# Single mutations in a minibinder against a *Micromonospora* YbaB/EbfC protein

The target was a *Micromonospora* protein of the YbaB/EbfC DNA-binding family, or possibly one domain of it. Its site consisted mainly of two helical stretches, together with neighbouring loop residues.

Target sequence: MLGRDLDDAERWVADWSASISERAERARRLAERVAELIGSAEAAGGLVEVRVDSGGALVALHLDDRLTGWPAARVEREIMTALRRAQAGLTDRVAAAVADTVGADSETGRAVLDGYDRRFPAPDDGSPGARGAR

Starting minibinder, 76 residues: PRLRVDLSDWSPRDRRVFREALRRASEFPGRREAFAVAAESAGRFDDPANAILMLAIFELALERHGRLEPSLFEIR

Here is the predicted structure of the unmutated complex.
Amino acid sequence: MLGRDLDDAERWVADWSASISERAERARRLAERVAELIGSAEAAGGLVEVRVDSGGALVALHLDDRLTGWPAARVEREIMTALRRAQAGLTDRVAAAVADTVGADSETGRAVLDGYDRRFPAPDDGSPGARGAR
Amino acid sequence: PRLRVDLSDWSPRDRRVFREALRRASEFPGRREAFAVAAESAGRFDDPANAILMLAIFELALERHGRLEPSLFEIR
Repeated sequence: MLGRDLDDAERWVADWSASISERAERARRLAERVAELIGSAEAAGGLVEVRVDSGGALVALHLDDRLTGWPAARVEREIMTALRRAQAGLTDRVAAAVADTVGADSETGRAVLDGYDRRFPAPDDGSPGARGAR
Repeated sequence: PRLRVDLSDWSPRDRRVFREALRRASEFPGRREAFAVAAESAGRFDDPANAILMLAIFELALERHGRLEPSLFEIR
């Protein structure tokens, strides 16, 4: 039954606990942080609240009863505003996690952030505050 | 020895994205071009955490073997 010991040694290449690559370990930590991210945002003065997961999918929506009587089209616009804000907030949180783990200049970090920028582009209204007013 | 990769918690779509990225990247002998395919594929994942894990797995394989080939992996 000596094959078990050899198999364990041979499996160390893909095993995170057997890896000595600092870059791979930092990327694993980034993935763990991203998997737990929740983006949240408000619109309509706080009457609309949205939460999204790290992929940008809507996981919670709260509509305050004070919205009763608003035109449906207005409520729809406020929901979409909150959603886009929540998604843009994900990009900022991912950028911070990238800087803390793999580094903003790493190939992995740039690939991750480019992907988020493609999925959740900042509003192009000519106002920097719409993207970076934090 | 093959790199053991556990994708059992991944959605069926994200598993497909991973396998296709590996196939496409394996068509390139150079490390830079192979990783560029992986980086482009990262945007196709439903779960960005899975994309990050793919990039880490590919980086490890490239560091250890200098190339990406499906034969380097045992995937679940």

All structures, and all gains, losses and neutral effects described here, were computed rather than measured. Each mutant carried one mutation in the binder and was compared with the parent sequence, meaning the best design at that point.

## The binder's third helix

The mutation p.Glu59Ala was predicted to destabilize the complex. In the parent sequence, Glu59 lay against target Arg23, formed a salt bridge with it and hydrogen-bonded to target Thr108, linking the two helical stretches of the site. Alanine could make neither bond and only grazed target Glu107 and Thr108. The binder also shifted, and its Leu55 lost contact with Thr108. Removal of the polar link probably accounted for the decline, and the mutant was discarded.

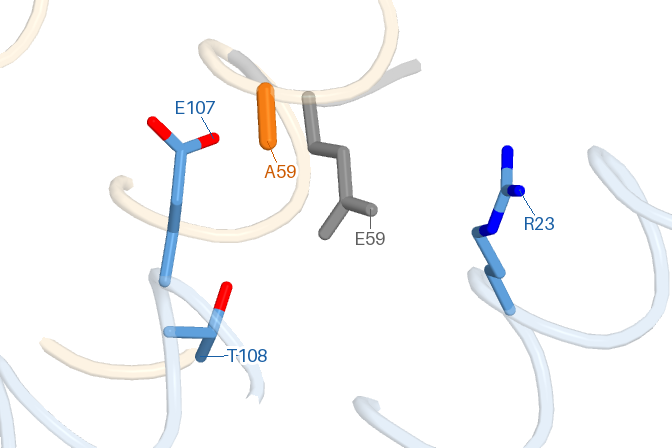
The site of p.Glu59Ala with target Arg23, Glu107 and Thr108; in all close-ups the old side chain is gray, the new one orange and the target's residues blue. Throughout, dashed lines are the polar contacts of just the one model drawn; the discussion ignores those that don't recur across predictions.

The p.Ala49Leu mutant was predicted to leave stability about unchanged. Ala49 had rested on target Ala35, whereas the longer leucine lay against target Arg28 and Ala31. As the binder moved, its Leu53 reached target Ala24 and its Glu59 reached target Ser106, but its Ile52 left target Val34. The gains and losses appeared to cancel, and the parent sequence was kept.

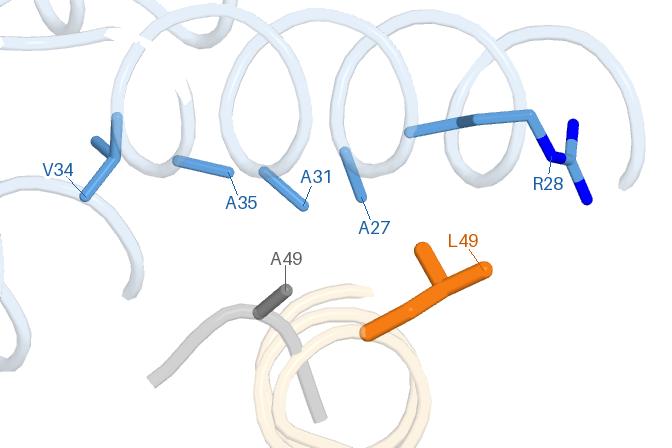
The site of p.Ala49Leu with target Ala27, Arg28, Ala31, Val34 and Ala35.

For p.Glu59Val, the predicted effect was severely harmful. The mutant could not be placed on the target with confidence, so its contacts were unknown. Like alanine, valine lacks the carboxylate that had engaged target Arg23 and Thr108. Its branching close to the backbone also suits helices poorly, which may explain why it fared worse than alanine. Glu59 was retained.

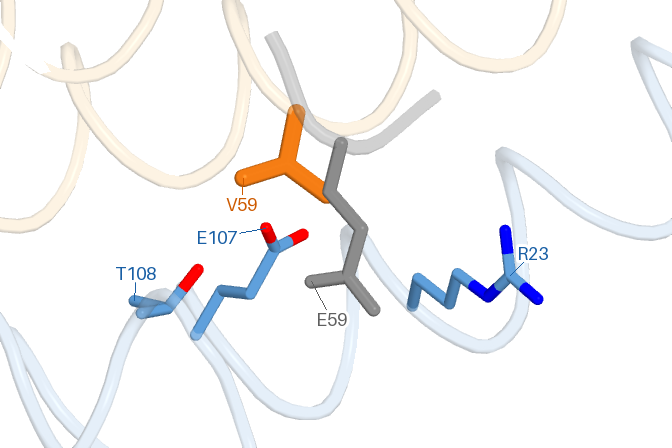
The site of p.Glu59Val with target Arg23, Glu107 and Thr108.

The mutation p.Leu55Trp was predicted to destabilize the complex greatly. Leu55 had packed against target Thr108, and with tryptophan no reliable binding arrangement emerged. The rigid double ring was plausibly too large for a position so close to the target helix. It was not carried forward.

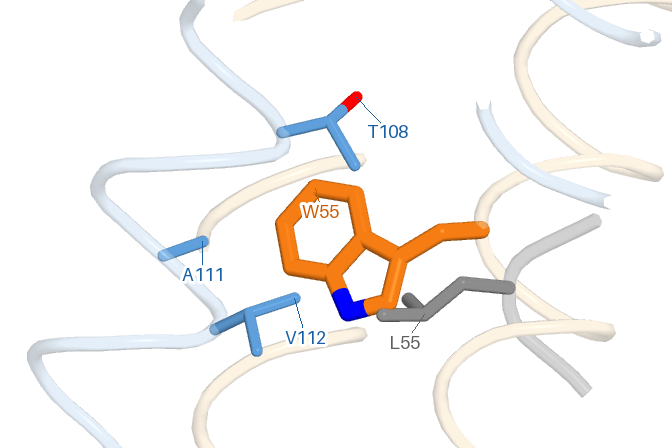
The site of p.Leu55Trp with target Thr108, Ala111 and Val112.

## The second helix near target Glu107

The p.Phe35Arg mutation was predicted to be harmful. Phe35 had lain against target Glu107, and arginine replaced this packing with a salt bridge to the same residue. Meanwhile, binder Glu59 lost its hydrogen bond to target Thr108. An exposed salt bridge competes with water and may have been poor compensation for the ring's packing and the lost bond. The parent sequence stood.

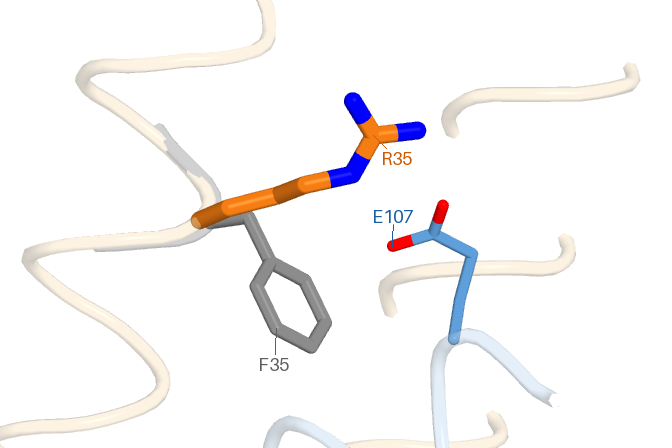
The site of p.Phe35Arg with target Glu107, with the old binder laid onto the new pose.

## The middle and end of the third helix

The mutation p.Ile57Tyr was predicted to stabilize the complex. Ile57 had made no consistent contact with the target, and tyrosine merely brushed target Ala24. So slight a contact did not explain the gain, although an accompanying shift of the binder may have contributed. This mutant became the parent sequence.

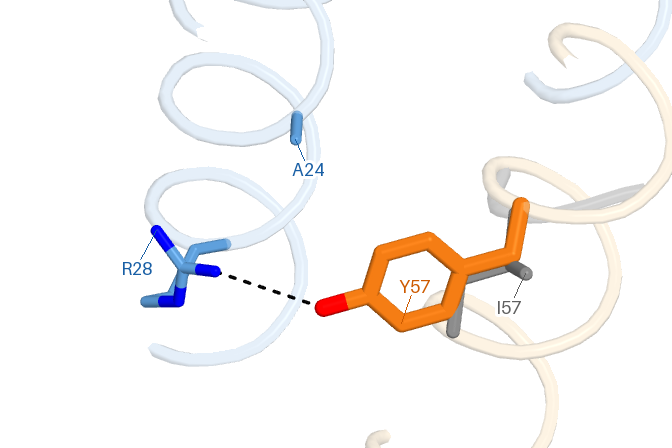
The site of p.Ile57Tyr with target Ala24 and Arg28, with the old binder laid onto the new pose.

A strongly harmful effect was predicted for p.Leu55Gln. In the new parent sequence, Leu55 packed against target Thr108 and Ala111, and its backbone hydrogen-bonded to Thr108. The glutamine mutant yielded no trustworthy model of the complex. Glutamine is not far from leucine in size, so its polar amide was the likelier problem on a surface lined with methyl groups. Leucine stayed.

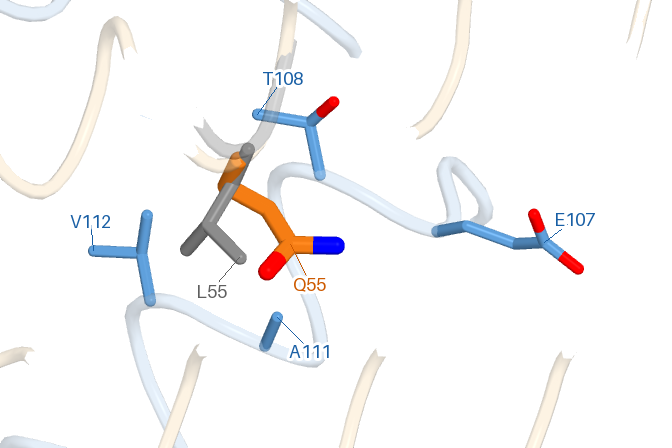
The site of p.Leu55Gln with target Glu107, Thr108, Ala111 and Val112.

The p.Arg64Ser mutant was predicted to form a more stable complex. Arg64 had made only glancing contact with target Ile20, whereas serine settled against target Trp16. A short side chain may have let this end of the helix approach the tryptophan more easily than a long, charged one. The gain came even though binder Glu59 now lay near the like charge of target Glu107. The new parent sequence carried both Tyr57 and Ser64.

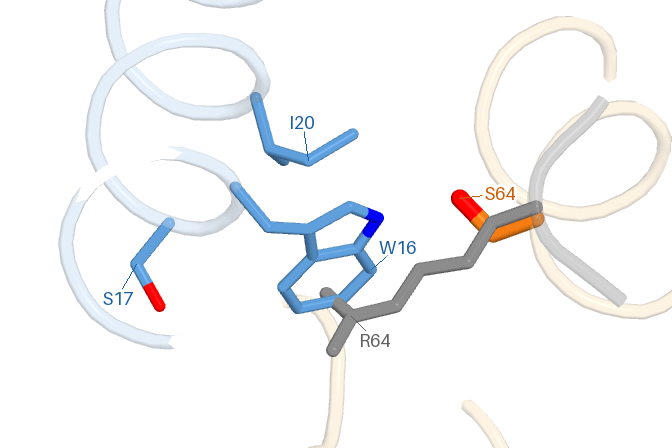
The site of p.Arg64Ser with target Trp16, Ser17 and Ile20.

The mutation p.Leu60Ile was predicted to be harmless, though of no clear benefit. Leu60 packed against target Arg23 and Ala24, while isoleucine packed against target Ile20 and Arg23. The two isomers offer similar hydrophobic bulk, and one contact was apparently traded for a comparable one. The mutation was not adopted.

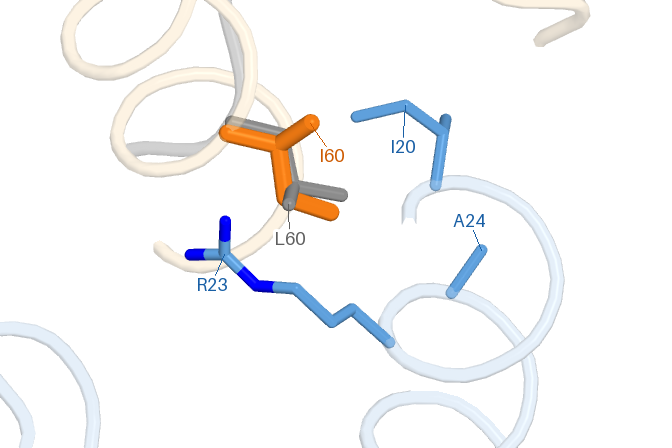
The site of p.Leu60Ile with target Ile20, Arg23 and Ala24.

## The surface around target Ala111

With p.Leu55Asn, the complex was predicted to be much less stable. Asparagine preserved the backbone hydrogen bond and the packing with target Thr108, but lost leucine's contact with target Ala111. Binder Phe35 also parted from Ala111. Together with the tryptophan and glutamine mutants, this suggested that position 55 needed a nonpolar side chain of moderate size, and that the backbone bond alone was insufficient. Leu55 was again retained.

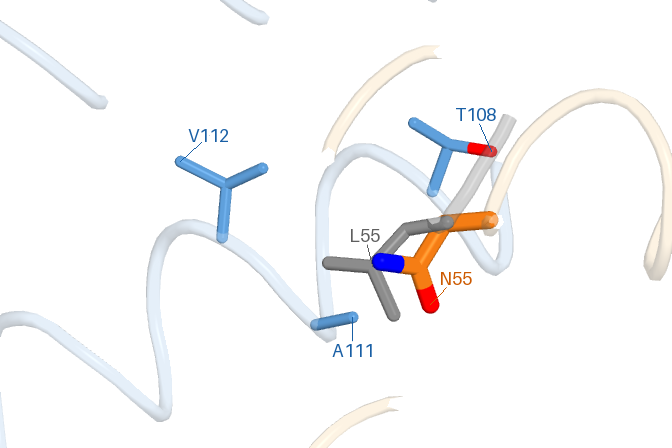
The site of p.Leu55Asn with target Thr108, Ala111 and Val112.

The mutation p.Ala39Phe was predicted to be harmful. Ala39 had scarcely reached target Ala111, whereas phenylalanine packed against Ala111, Asp114 and Arg118 of the target. The added contacts did not account for the decline. One possibility was that the ring shielded charged groups from water without offering them a polar partner. The mutant was set aside.

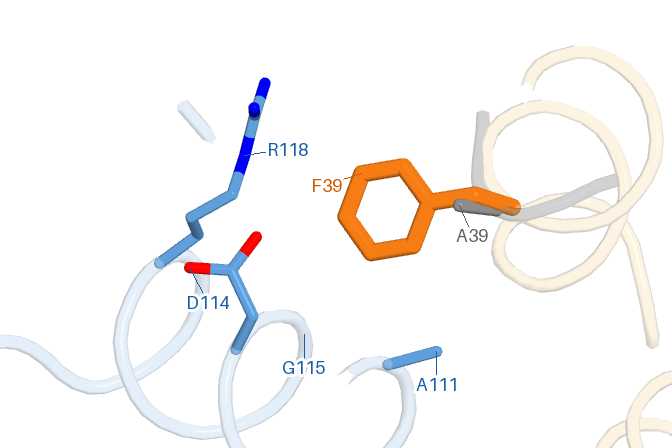
The site of p.Ala39Phe with target Ala111, Asp114, Gly115 and Arg118.

Large destabilization was predicted for p.Phe35Ile. In this parent sequence, Phe35 spanned target Glu107 and Ala111, but isoleucine reached only Glu107. Hydrophobic character alone was therefore not enough. Since arginine had also fared worse than phenylalanine, the broad, flat ring seemed to be what suited this surface, and it was kept.

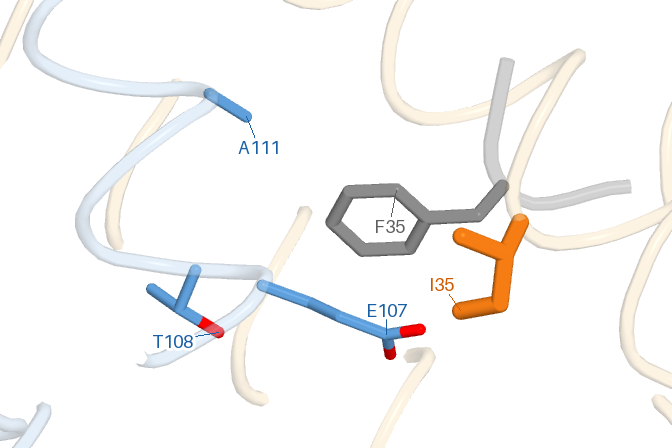
The site of p.Phe35Ile with target Glu107, Thr108 and Ala111.

## The third helix along target residues 20 to 34

The mutation p.Ile52Glu was predicted to be very harmful. Ile52 had nestled among target Leu30, Ala31, Val34 and Val112, a hydrophobic patch formed by both helical stretches. No dependable pose was found for the mutant. Glutamate would presumably have had to shed water and bury its charge among nonpolar side chains. The parent sequence was unchanged.

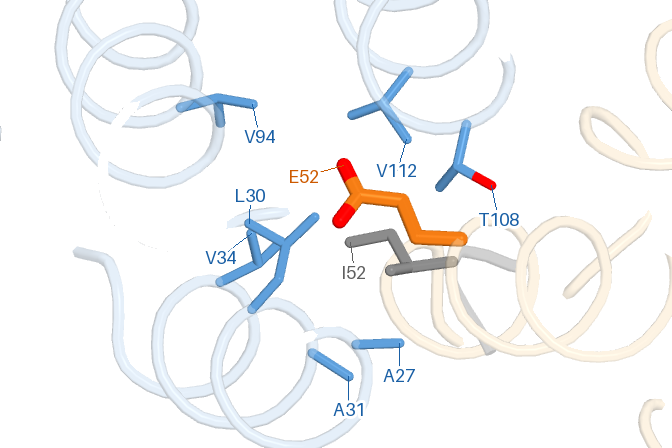
The site of p.Ile52Glu with target residues including Leu30, Ala31, Val34 and Val112, with the mutant laid onto the earlier design's pose.

The mutation p.Tyr57Ala was predicted to be helpful. Tyr57 had by then been only in light contact with target Arg28, and alanine made no lasting contact at all. Elsewhere, binder Pro48 gained packing against target Gly55, and binder Pro1 left target Trp16. These changes gave no clear explanation. Tyrosine had improved on isoleucine, and alanine now improved on tyrosine, so size alone did not order the results. Both favor helices more than, or branch less near the backbone than, isoleucine, hinting at an indirect effect on the binder's helix. The mutant, with Ala57 and Ser64, became the parent sequence.

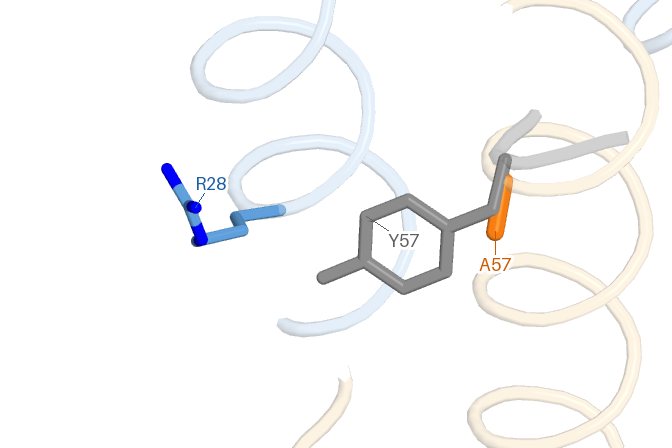
The site of p.Tyr57Ala with target Arg28.

Tested in this new background, p.Leu60Ile was again predicted to be neutral. Isoleucine kept leucine's contacts with target Arg23 and Ala24 and added one with target Ile20. The extra contact brought no evident advantage, consistent with a position that accepted either isomer. Leu60 remained.

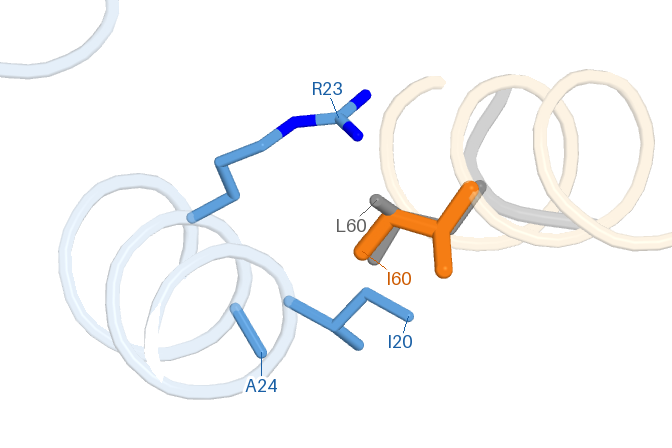
The site of p.Leu60Ile in the Ala57 background, with target Ile20, Arg23 and Ala24.

The p.Ile52Met mutation was predicted to destabilize the complex sharply. Ile52 had packed against target Leu30, Ala31 and Val34. Methionine kept Leu30 and Val34, lost Ala31 and extended to target Val112 and Tyr116. Binder Pro1 regained contact with target Trp16, but binder Glu59 lost its salt bridge to target Arg23. The longer, more flexible side chain may have seated the helix differently, at the expense of that bridge. Along with the glutamate mutant, this suggested that the patch selected for both shape and nonpolar character. The mutant was discarded.

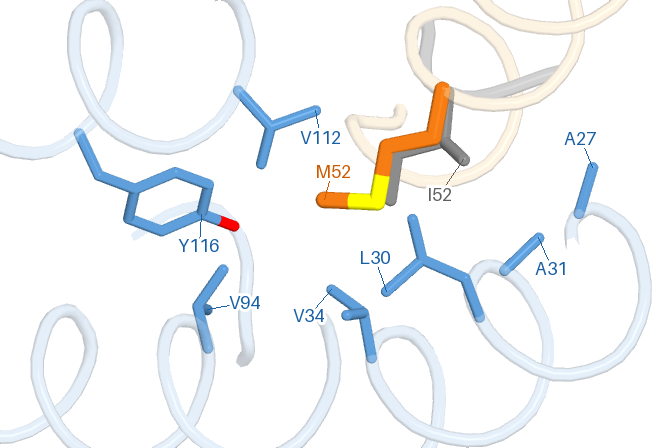
The site of p.Ile52Met with target residues including Leu30, Ala31, Val34, Val112 and Tyr116.

## The complete interface

The best design differed from the start by p.Ile57Ala, reached by way of tyrosine, and p.Arg64Ser. Its complex was predicted to be far more stable than the starting one, and its interface was modelled with confidence.

Final minibinder: PRLRVDLSDWSPRDRRVFREALRRASEFPGRREAFAVAAESAGRFDDPANAILMLAAFELALESHGRLEPSLFEIR

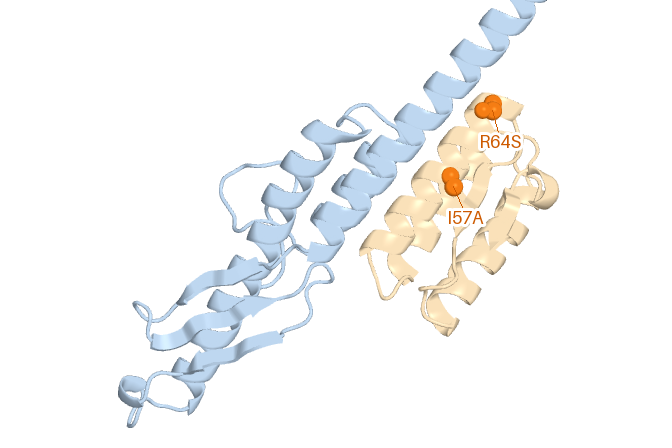
The whole final complex, with the target in pale blue, the binder in pale orange and the side chains that differ from the start as orange spheres.

The predictions favored a binder whose third helix carried most of the interface. At position 52 they favored compact, branched isoleucine against target Leu30, Ala31 and Val34, and at position 55, leucine against target Thr108 and Ala111. Position 59 called for glutamate, bridging to target Arg23 and hydrogen-bonding to Thr108 and the backbone of target Glu107 and Thr108. From the second helix, the aromatic ring of Phe35 covered target Glu107 and Ala111. Salt bridges from binder Arg31 to target Glu107 and from binder Glu63 to target Arg23 also appeared in the final model, but were not tested by mutation.

Around this core, small residues did best among those tried: alanine at binder positions 39 and 57, and serine at 64 beside target Trp16. Position 49 accepted alanine or leucine, and position 60 accepted leucine or isoleucine. The predictions argued against charge or extra length at 52, polar or very bulky side chains at 55, loss of the carboxylate at 59, replacement of the ring at 35 and addition of one at 39. A new contact or salt bridge was not in itself a sign of a better design, particularly when it came at the cost of the bonds made by Glu59.